Fitting a minibinder to a helical surface of hemerythrin

How can a small protein grip a surface where oily side chains lie among acids and bases? Covering nonpolar groups is generally favorable, but polar groups that lose their water need new partners. This is the problem that a largely helical site on the target, hemerythrin, poses for a 63-residue minibinder.

Target sequence: MGFEIPEPFVWDESFMVFYEELDEEHKGLFQACFDMSKDKTSKKALEKFQQVISDHFVNEETYMIRAIYPALMPHKRQHDAFLHKIEDWEAPVSDVDVIFAKDWLVNHIKTTDFKYIGKLYHAKGVTDR

Starting binder sequence: NEREEEEEEEIERILEALKMLLSPEDFEKIIKAYEKAKADGKSPEAIVDALLKAYKELRRRSR

Modelled complex:
Amino acid sequence: MGFEIPEPFVWDESFMVFYEELDEEHKGLFQACFDMSKDKTSKKALEKFQQVISDHFVNEETYMIRAIYPALMPHKRQHDAFLHKIEDWEAPVSDVDVIFAKDWLVNHIKTTDFKYIGKLYHAKGVTDR
Amino acid sequence: NEREEEEEEEIERILEALKMLLSPEDFEKIIKAYEKAKADGKSPEAIVDALLKAYKELRRRSR
Repeated sequence: MGFEIPEPFVWDESFMVFYEELDEEHKGLFQACFDMSKDKTSKKALEKFQQVISDHFVNEETYMIRAIYPALMPHKRQHDAFLHKIEDWEAPVSDVDVIFAKDWLVNHIKTTDFKYIGKLYHAKGVTDR
Repeated sequence: NEREEEEEEEIERILEALKMLLSPEDFEKIIKAYEKAKADGKSPEAIVDALLKAYKELRRRSR
């Protein structure tokens, strides 16, 4: 029904968007989600996941703003929807919540993020080689 | 001259994108950041940086 969820939940090159900072942030999202999945009772792991998600969305949005990315609004709406979904999570998180987060991350990157490949950093010039 | 016009147009396009993203109340805060940066004599790049910083601050608070 979507893309396969990696097991173990680790970023690999199939998720690459080719913007160095964003790819590094994506690796961090996978790590935070994996850490939460390994200790579902940890409030700290849940809060770290929520924090890295929020930080990444804000930074990714500034790339799109600077580039005047045409689909910025629908992209941001997906970010808002996910943030609203996870904002009231409490430890212990359930297996259903963990699967939801993993599935969302995989599908968001491979469908929505992939659309901006080659279109960011437009203000300075072409960012792809 | 042509370079100054291009820099002004880039800033205007960024402001337009921010206007579409934000509520009128939040966009007013963006405009205040822009006007302050201009009054301080900041370069076009520094103005863009100020606008994006203001967006980040608004975005984090709206959670």

All structures and effects described here come from computation, with none measured experimentally. Each variant is made from the template, meaning the best design so far, and compared with it. Mutated residues always belong to the binder, and the partners they touch belong to the target.

1. What does p.Leu18Tyr do to a leucine in the binder's first helix that rests on the target's Ile65? The mutation is predicted to be strongly deleterious. Tyr18 still touches Ile65, but the binder's Leu52 no longer does, which suggests that the larger ring disturbs the packing around this isoleucine.

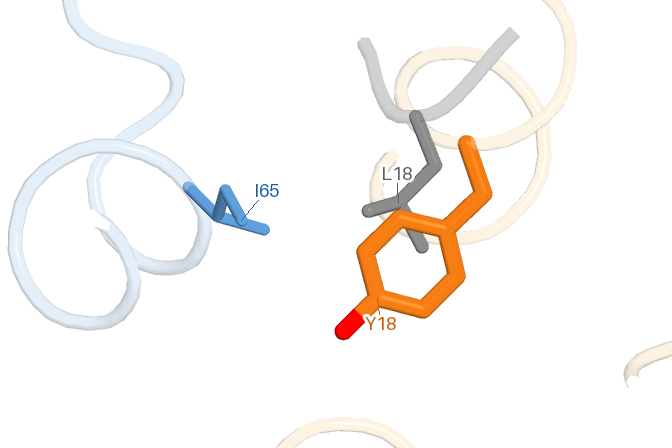
The p.Leu18Tyr mutation beside Ile65, with the old side chain gray, the new one orange and the target blue. Only one of the repeated predictions is pictured each time, with dashes for its possible hydrogen bonds; the description keeps to bonds found in a majority of the models.

2. What comes of p.Ala17Gln + p.Arg60Tyr, where Ala17 has no steady partner and Arg60, in the third helix, forms a salt bridge with the target's Asp55? The pair is predicted to be beneficial and is carried forward. Gln17 lies against Ile68 and Leu72 and hydrogen-bonds to the backbone of Tyr69, while Tyr60 hydrogen-bonds to Asp55 and covers Val58. The binder's Asp49 also gains a salt bridge to Arg66. Both new side chains combine packing with a polar bond, so either could be responsible.

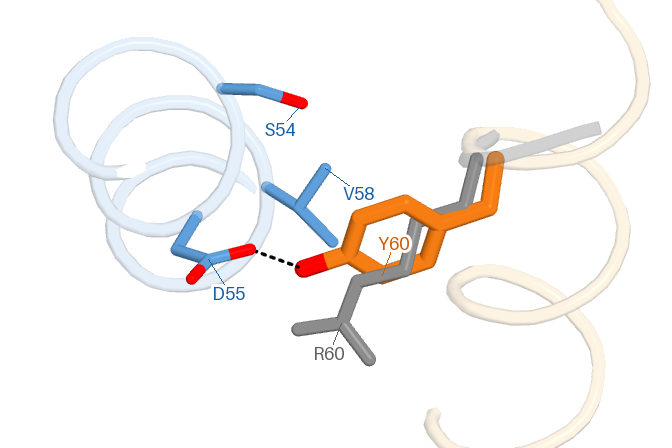
The p.Arg60Tyr mutation with target residues Ser54, Asp55 and Val58.

3. How does p.Gln17Met + p.Leu21Pro + p.Lys56Phe + p.Arg59Val fare? Gln17 holds the target's Tyr69 backbone; Leu21 touches Leu72, Met73 and Lys76; Lys56 lies on Val58 and Thr62; and Arg59 pairs with Glu61 and Asp80. Predicted affinity decreases sharply. Met17 lacks the hydrogen bond, Pro21 loses Leu72, Phe56 loses Thr62, and Val59 hardly reaches the target. Lost polar bonds and a helix-straining proline probably outweigh new contacts from the binder's Met20 and Arg63.

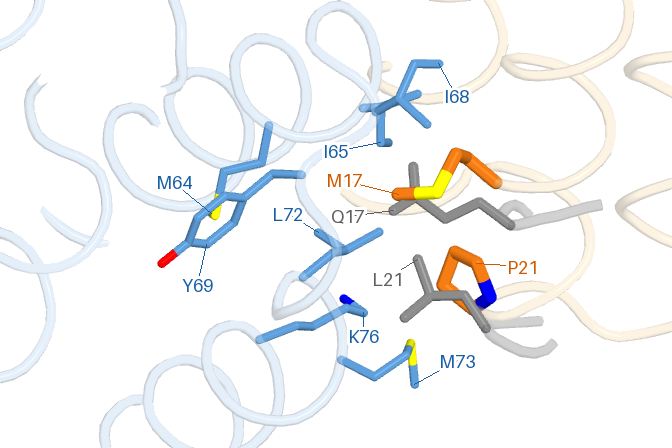
The p.Gln17Met + p.Leu21Pro mutations near the target's Ile68, Tyr69, Leu72, Met73 and Lys76.

4. What happens with p.Leu21Phe + p.Leu52Asn + p.Tyr55Lys + p.Arg59Ile? Leu21 sits by the target's Leu72 and Met73, Leu52 covers Thr62, Ile65 and Arg66, and both Tyr55 and Arg59 bond to Glu61. The set is predicted to be very harmful. No reliable bound arrangement emerges, so new contacts cannot be assigned. Losing central nonpolar packing along with both bonds to Glu61 is a plausible cause.

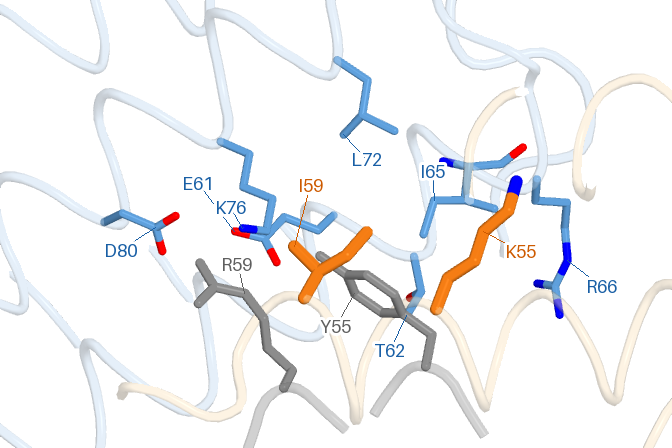
The p.Tyr55Lys + p.Arg59Ile mutations laid onto the template's pose, near the target's Glu61, Thr62, Ile65 and Asp80.

5. Does the charge reversal p.Arg13Glu matter where Arg13 leans on the target's Ile68? It is predicted to be neutral, and the template keeps arginine. Glu13 touches the same residue, so this contact probably relies on the side chain's carbon stem more than its charge.

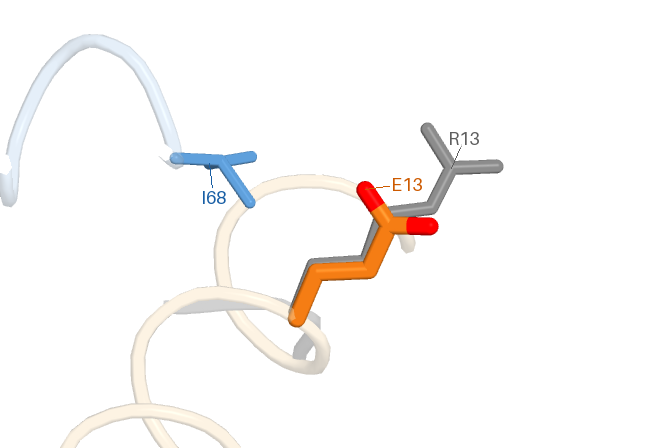
The p.Arg13Glu mutation next to the target's Ile68.

6. What follows from p.Ile14Leu + p.Arg63Gln, given that Ile14 touches the target's Ile68, while Arg63 hydrogen-bonds to Ser54 and touches Leu83? Predicted affinity is essentially unchanged, and neither mutation is kept. Leu14 adds Ile65 as a partner, and Gln63 retains Ser54 but loses Leu83. These differences may be unimportant or may cancel.

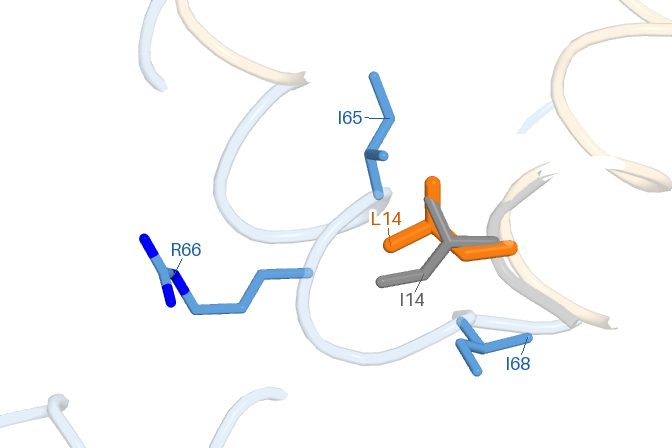
The p.Ile14Leu mutation with the target's Ile65, Arg66 and Ile68.

7. What is the effect of p.Tyr55Ile, when Tyr55 hydrogen-bonds to the target's Glu61 and lies against Ile65? This single change is predicted to be highly deleterious. Ile55 still meets Ile65 but cannot bond to Glu61, and the binder's Gln17, Asp49 and Leu52 each lose an interaction. The tyrosine's reach and hydroxyl appear to help seat the wider interface.

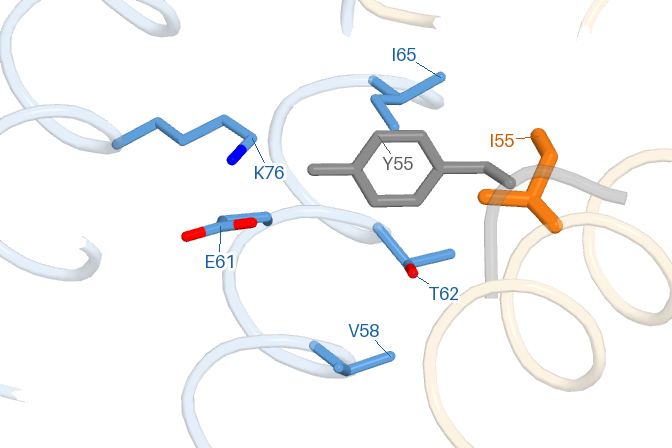
The p.Tyr55Ile mutation among the target's Val58, Glu61, Thr62, Ile65 and Lys76.

8. And p.Glu10Tyr, at a first-helix glutamate that only grazes the target's Ile68 and His122? It is predicted to be helpful and joins the template. Tyr10 settles against both residues and hydrogen-bonds to the backbone of Arg66. The ring likely suits the nonpolar Ile68 better than a carboxylate does, while still offering a polar tip.

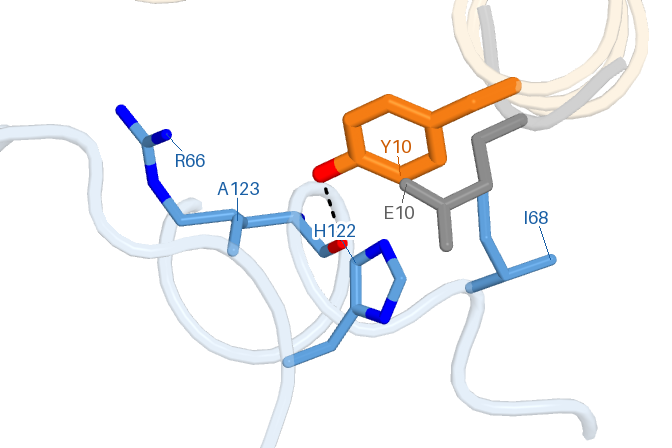
The p.Glu10Tyr mutation with the target's Arg66, Ile68, His122 and Ala123.

9. How does the design respond to p.Met20Trp + p.Tyr55Met, where Met20 brushes the target's Met73 and Tyr55 engages Glu61 and Ile65? Predicted affinity decreases. Trp20 finds no lasting partner, Met55 touches only Thr62, and first-helix contacts shift from Leu72 toward Ile65 and Arg66. Variant 7 makes the missing tyrosine the likelier cause, though the two mutations are not separated here.

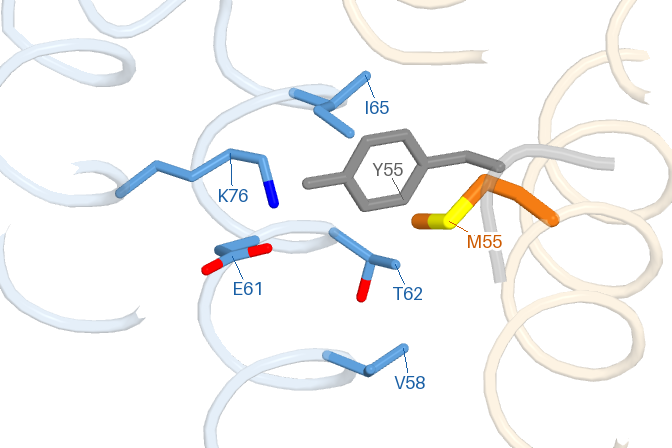
The p.Tyr55Met mutation near the target's Glu61, Thr62 and Ile65.

10. Does p.Ile31Met make a difference at a second-helix position with no steady hold on the target? The swap is predicted to be harmless, but is not adopted. Met31 also has no stable partner, and presumably the fold accepts either nonpolar residue.

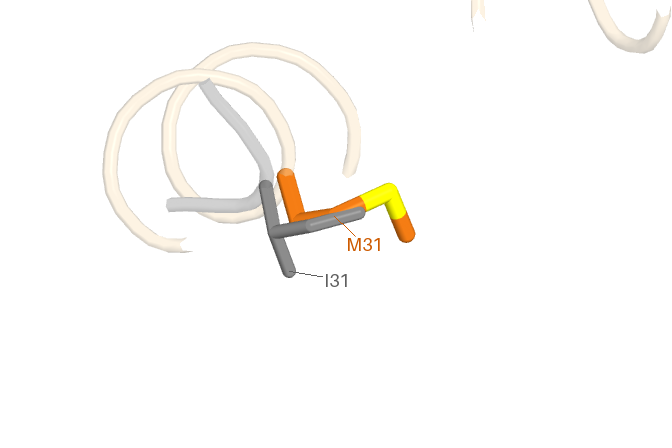
The p.Ile31Met mutation, with no target residue near enough to show.

11. What if p.Leu21Ala shortens the leucine that meets the target's Leu72, Met73 and Lys76? The result is predicted to be neutral, leaving the template as it is. Ala21 keeps only Lys76, and the binder's Tyr10 loses His122. Its Met20 now rests on Met73 and its Ile14 on Ile65 and Arg66, which may compensate.

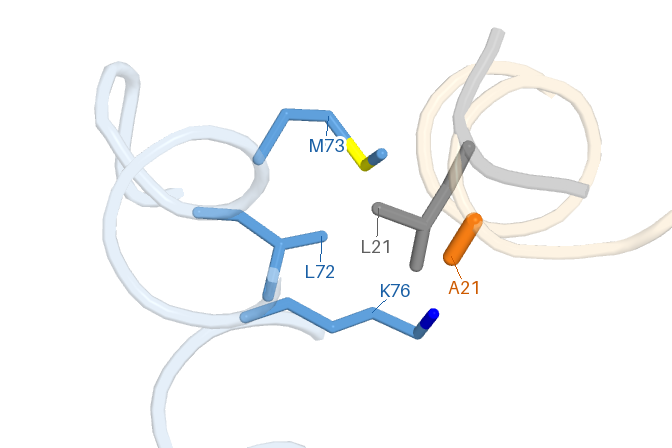
The p.Leu21Ala mutation facing the target's Leu72, Met73 and Lys76.

12. Where does p.Tyr10Phe + p.Arg13Phe + p.Tyr55Asn + p.Arg59Glu lead? Tyr10 and Arg13 share the target's Ile68, while Tyr55 and Arg59 bond to Glu61. The combination is predicted to be deleterious. The binder adopts a different pose, with both phenylalanines on Leu72 and Met73, Asn55 bonded to His122 and the Arg66 backbone, and Glu59 against Tyr121 and His122. Removing the bonds to Glu61 and putting an acid near it may disfavor the earlier arrangement.

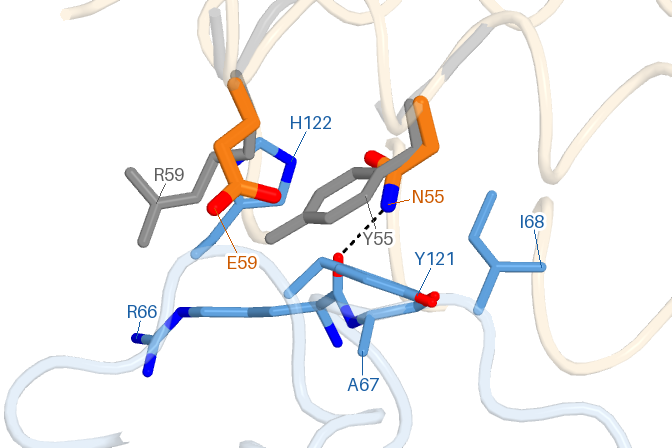
The p.Tyr55Asn + p.Arg59Glu mutations, with the old binder laid onto the new pose, near the target's Arg66, Ile68, Tyr121 and His122.

13. What about p.Leu18Ala + p.Arg59Val, where Leu18 contacts the target's Ile65 and Arg59 forms salt bridges with Glu61 and Asp80? Together they are predicted to be harmful. Ala18 has no steady contact, Val59 touches only Val58, and the binder's Gln17 and Tyr55 lose their hydrogen bonds. Although its Lys56 gains a bond to Asn59, the shorter side chains probably leave too much surface unengaged.

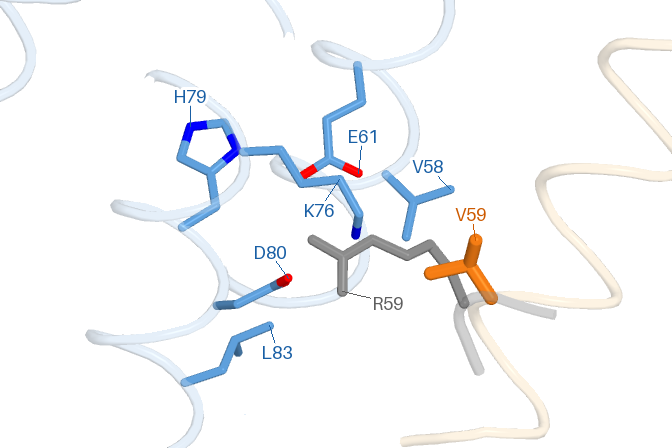
The p.Arg59Val mutation with the target's Val58, Glu61, Lys76 and Asp80.

14. What results from p.Arg13Tyr + p.Leu18Asn + p.Tyr60Phe + p.Arg63Gln? The original residues contact the target's Ile68, Ile65, Asp55 and Leu83, respectively. There is a large decrease in predicted affinity. Tyr13 keeps Ile68, but Asn18 scarcely meets Ile65 and Gln63 has no stable partner. Phe60 lies on Ser54, Val58 and Leu83 without bonding to Asp55. A polar amide beside Ile65 and the missing hydroxyl are both reasonable suspects.

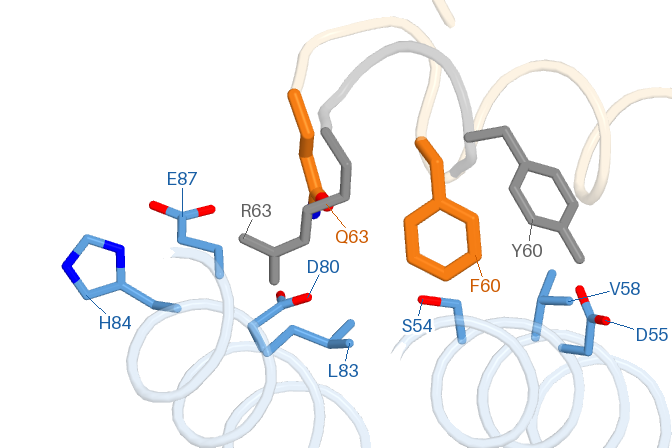
The p.Tyr60Phe + p.Arg63Gln mutations near the target's Ser54, Asp55, Val58 and Leu83.

15. How does p.Gln17Met + p.Met20Val compare with the template, in which Gln17 engages the target's Ile68, Tyr69 and Leu72 and Met20 skims Met73? Predicted affinity stays about level, so the template stands. Met17 lies on Ile65 and Ile68, and Val20 makes fuller contact with Met73. The hydrogen bond to Tyr69 seems dispensable when other packing takes its place.

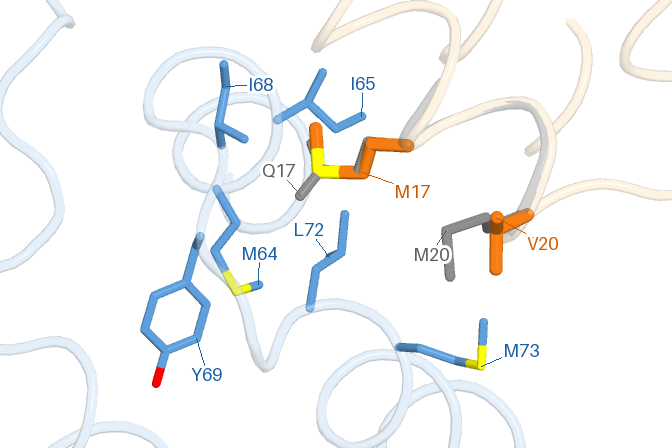
The p.Gln17Met + p.Met20Val mutations beside the target's Ile65, Ile68, Tyr69 and Met73.

16. What does p.Gln17Asn + p.Leu52Tyr + p.Lys56Arg + p.Tyr60Phe bring? Gln17 and Tyr60 hydrogen-bond to the target's Tyr69 and Asp55, Leu52 spans Thr62, Ile65 and Arg66, and Lys56 touches Val58 and Thr62. The variant is predicted to be severely deleterious. Both hydrogen bonds vanish, Tyr52 retains only Arg66, Arg56 retains only Val58, and the binder's Asp49 loses its salt bridge. A ring may fit poorly at position 52, but the blame cannot be apportioned.

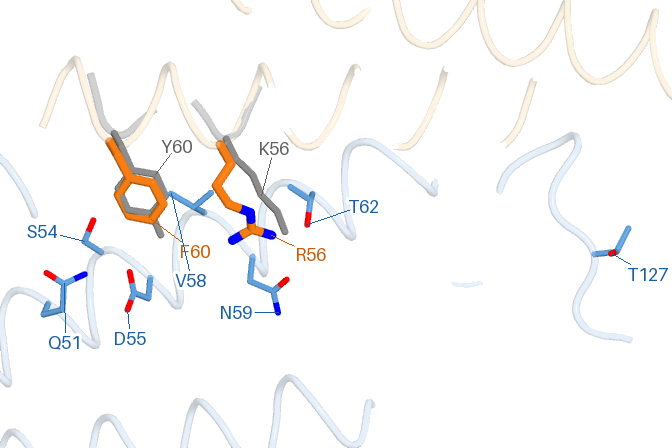
The p.Lys56Arg + p.Tyr60Phe mutations with the target's Ser54, Asp55, Val58 and Thr62.

17. What is the outcome of p.Leu18Ile + p.Leu52Asp, which replaces two leucines that share the target's Ile65? It is predicted to be harmful. Ile18 keeps that contact, whereas Asp52 gives it up, stays on Thr62 and forms a salt bridge with Arg66. The new ion pair may not repay the cost of stripping water from a carboxylate, and the branching of Ile18 could also contribute.

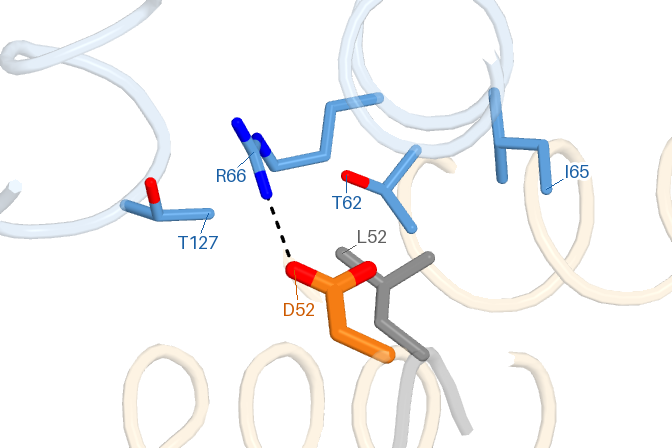
The p.Leu52Asp mutation near the target's Thr62, Ile65 and Arg66.

18. Does anything change with p.Glu9Ala, at a first-helix glutamate lacking a regular target partner? The mutation is predicted to be neutral and is not retained. Ala9 makes no steady contact either, consistent with a position outside the interface.

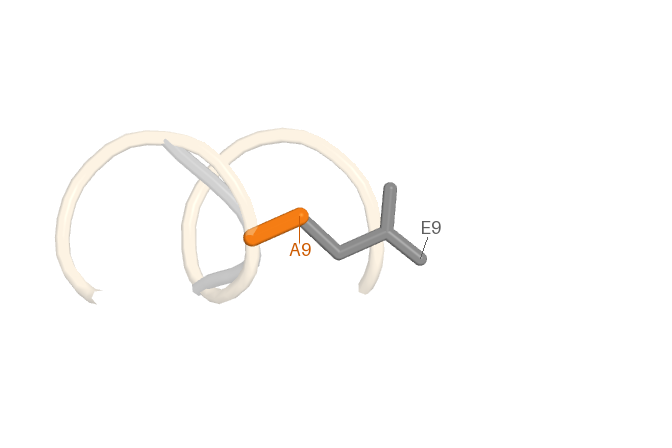
The p.Glu9Ala mutation, with no target residue within drawing range.

19. How does p.Glu12Met + p.Ile14Val + p.Leu21Ala + p.Arg59Trp turn out? Glu12 has no steady partner, Ile14 touches the target's Ile68, and Leu21 meets Leu72, Met73 and Lys76. Arg59 pairs with Glu61 and Asp80 but lies close to the positive Lys76. Predicted affinity increases, and all four mutations are kept. Trp59 covers Ser54, Val58 and Leu83 and hydrogen-bonds to Glu61. Met12 remains unengaged, Val14 keeps Ile68 and Ala21 keeps Lys76. The binder's Met20 gains Met73, and its Tyr55 adds Val58 and a hydrogen bond to Lys76. Tryptophan plausibly helps by broadening the packing and removing a charge repulsion, although no variant tests it alone.

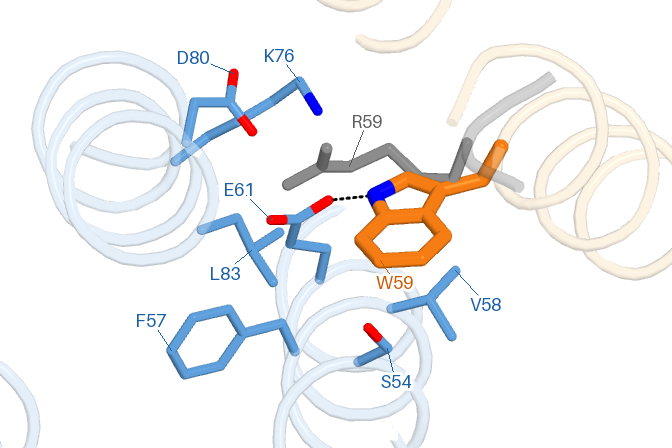
The p.Arg59Trp mutation among the target's Ser54, Val58, Glu61, Lys76 and Leu83.

Variant 19 is the best design overall, with a confidently modelled interface and a large predicted improvement over the start. It carries p.Glu10Tyr + p.Glu12Met + p.Ile14Val + p.Ala17Gln + p.Leu21Ala + p.Arg59Trp + p.Arg60Tyr.

Final binder sequence: NEREEEEEEYIMRVLEQLKMALSPEDFEKIIKAYEKAKADGKSPEAIVDALLKAYKELWYRSR

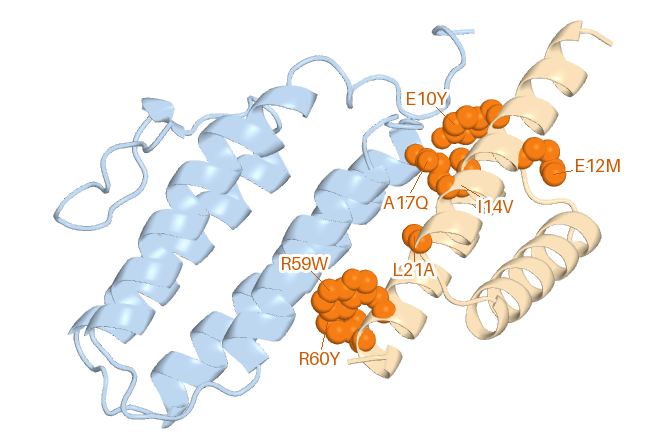
The whole final complex, with the target pale blue, the binder pale orange and side chains that differ from the start as orange spheres.

What, then, does this target want from a binder? The predictions favor nonpolar cover over its Val58, Thr62, Ile65 and Ile68, together with aromatic side chains that can also donate hydrogen bonds. The clearest cases, each isolated by a single mutation, are the binder's Tyr55, bonding to Glu61, and Tyr10, covering Ile68 and bonding to the Arg66 backbone. Its Trp59 and Tyr60 follow the same pattern toward Glu61 and Asp55, though their support comes from combined mutations.

Around the target's Ile65, the predictions favor leucine at binder positions 18 and 52, with the binder's Asp49 pairing with Arg66 nearby. Position 17 seems to suit a side chain long enough to lie on Ile68, such as glutamine or methionine. Binder positions 9, 13, 14, 21, 31 and 63 each tolerate at least one substitution.

The models argue most directly against a bulky tyrosine at 18 and against replacing Tyr55. With less certainty, they also disfavor polar or bulky residues at 52, small branched or acidic residues at 59, loss of the hydroxyl at 60, and proline within the first helix.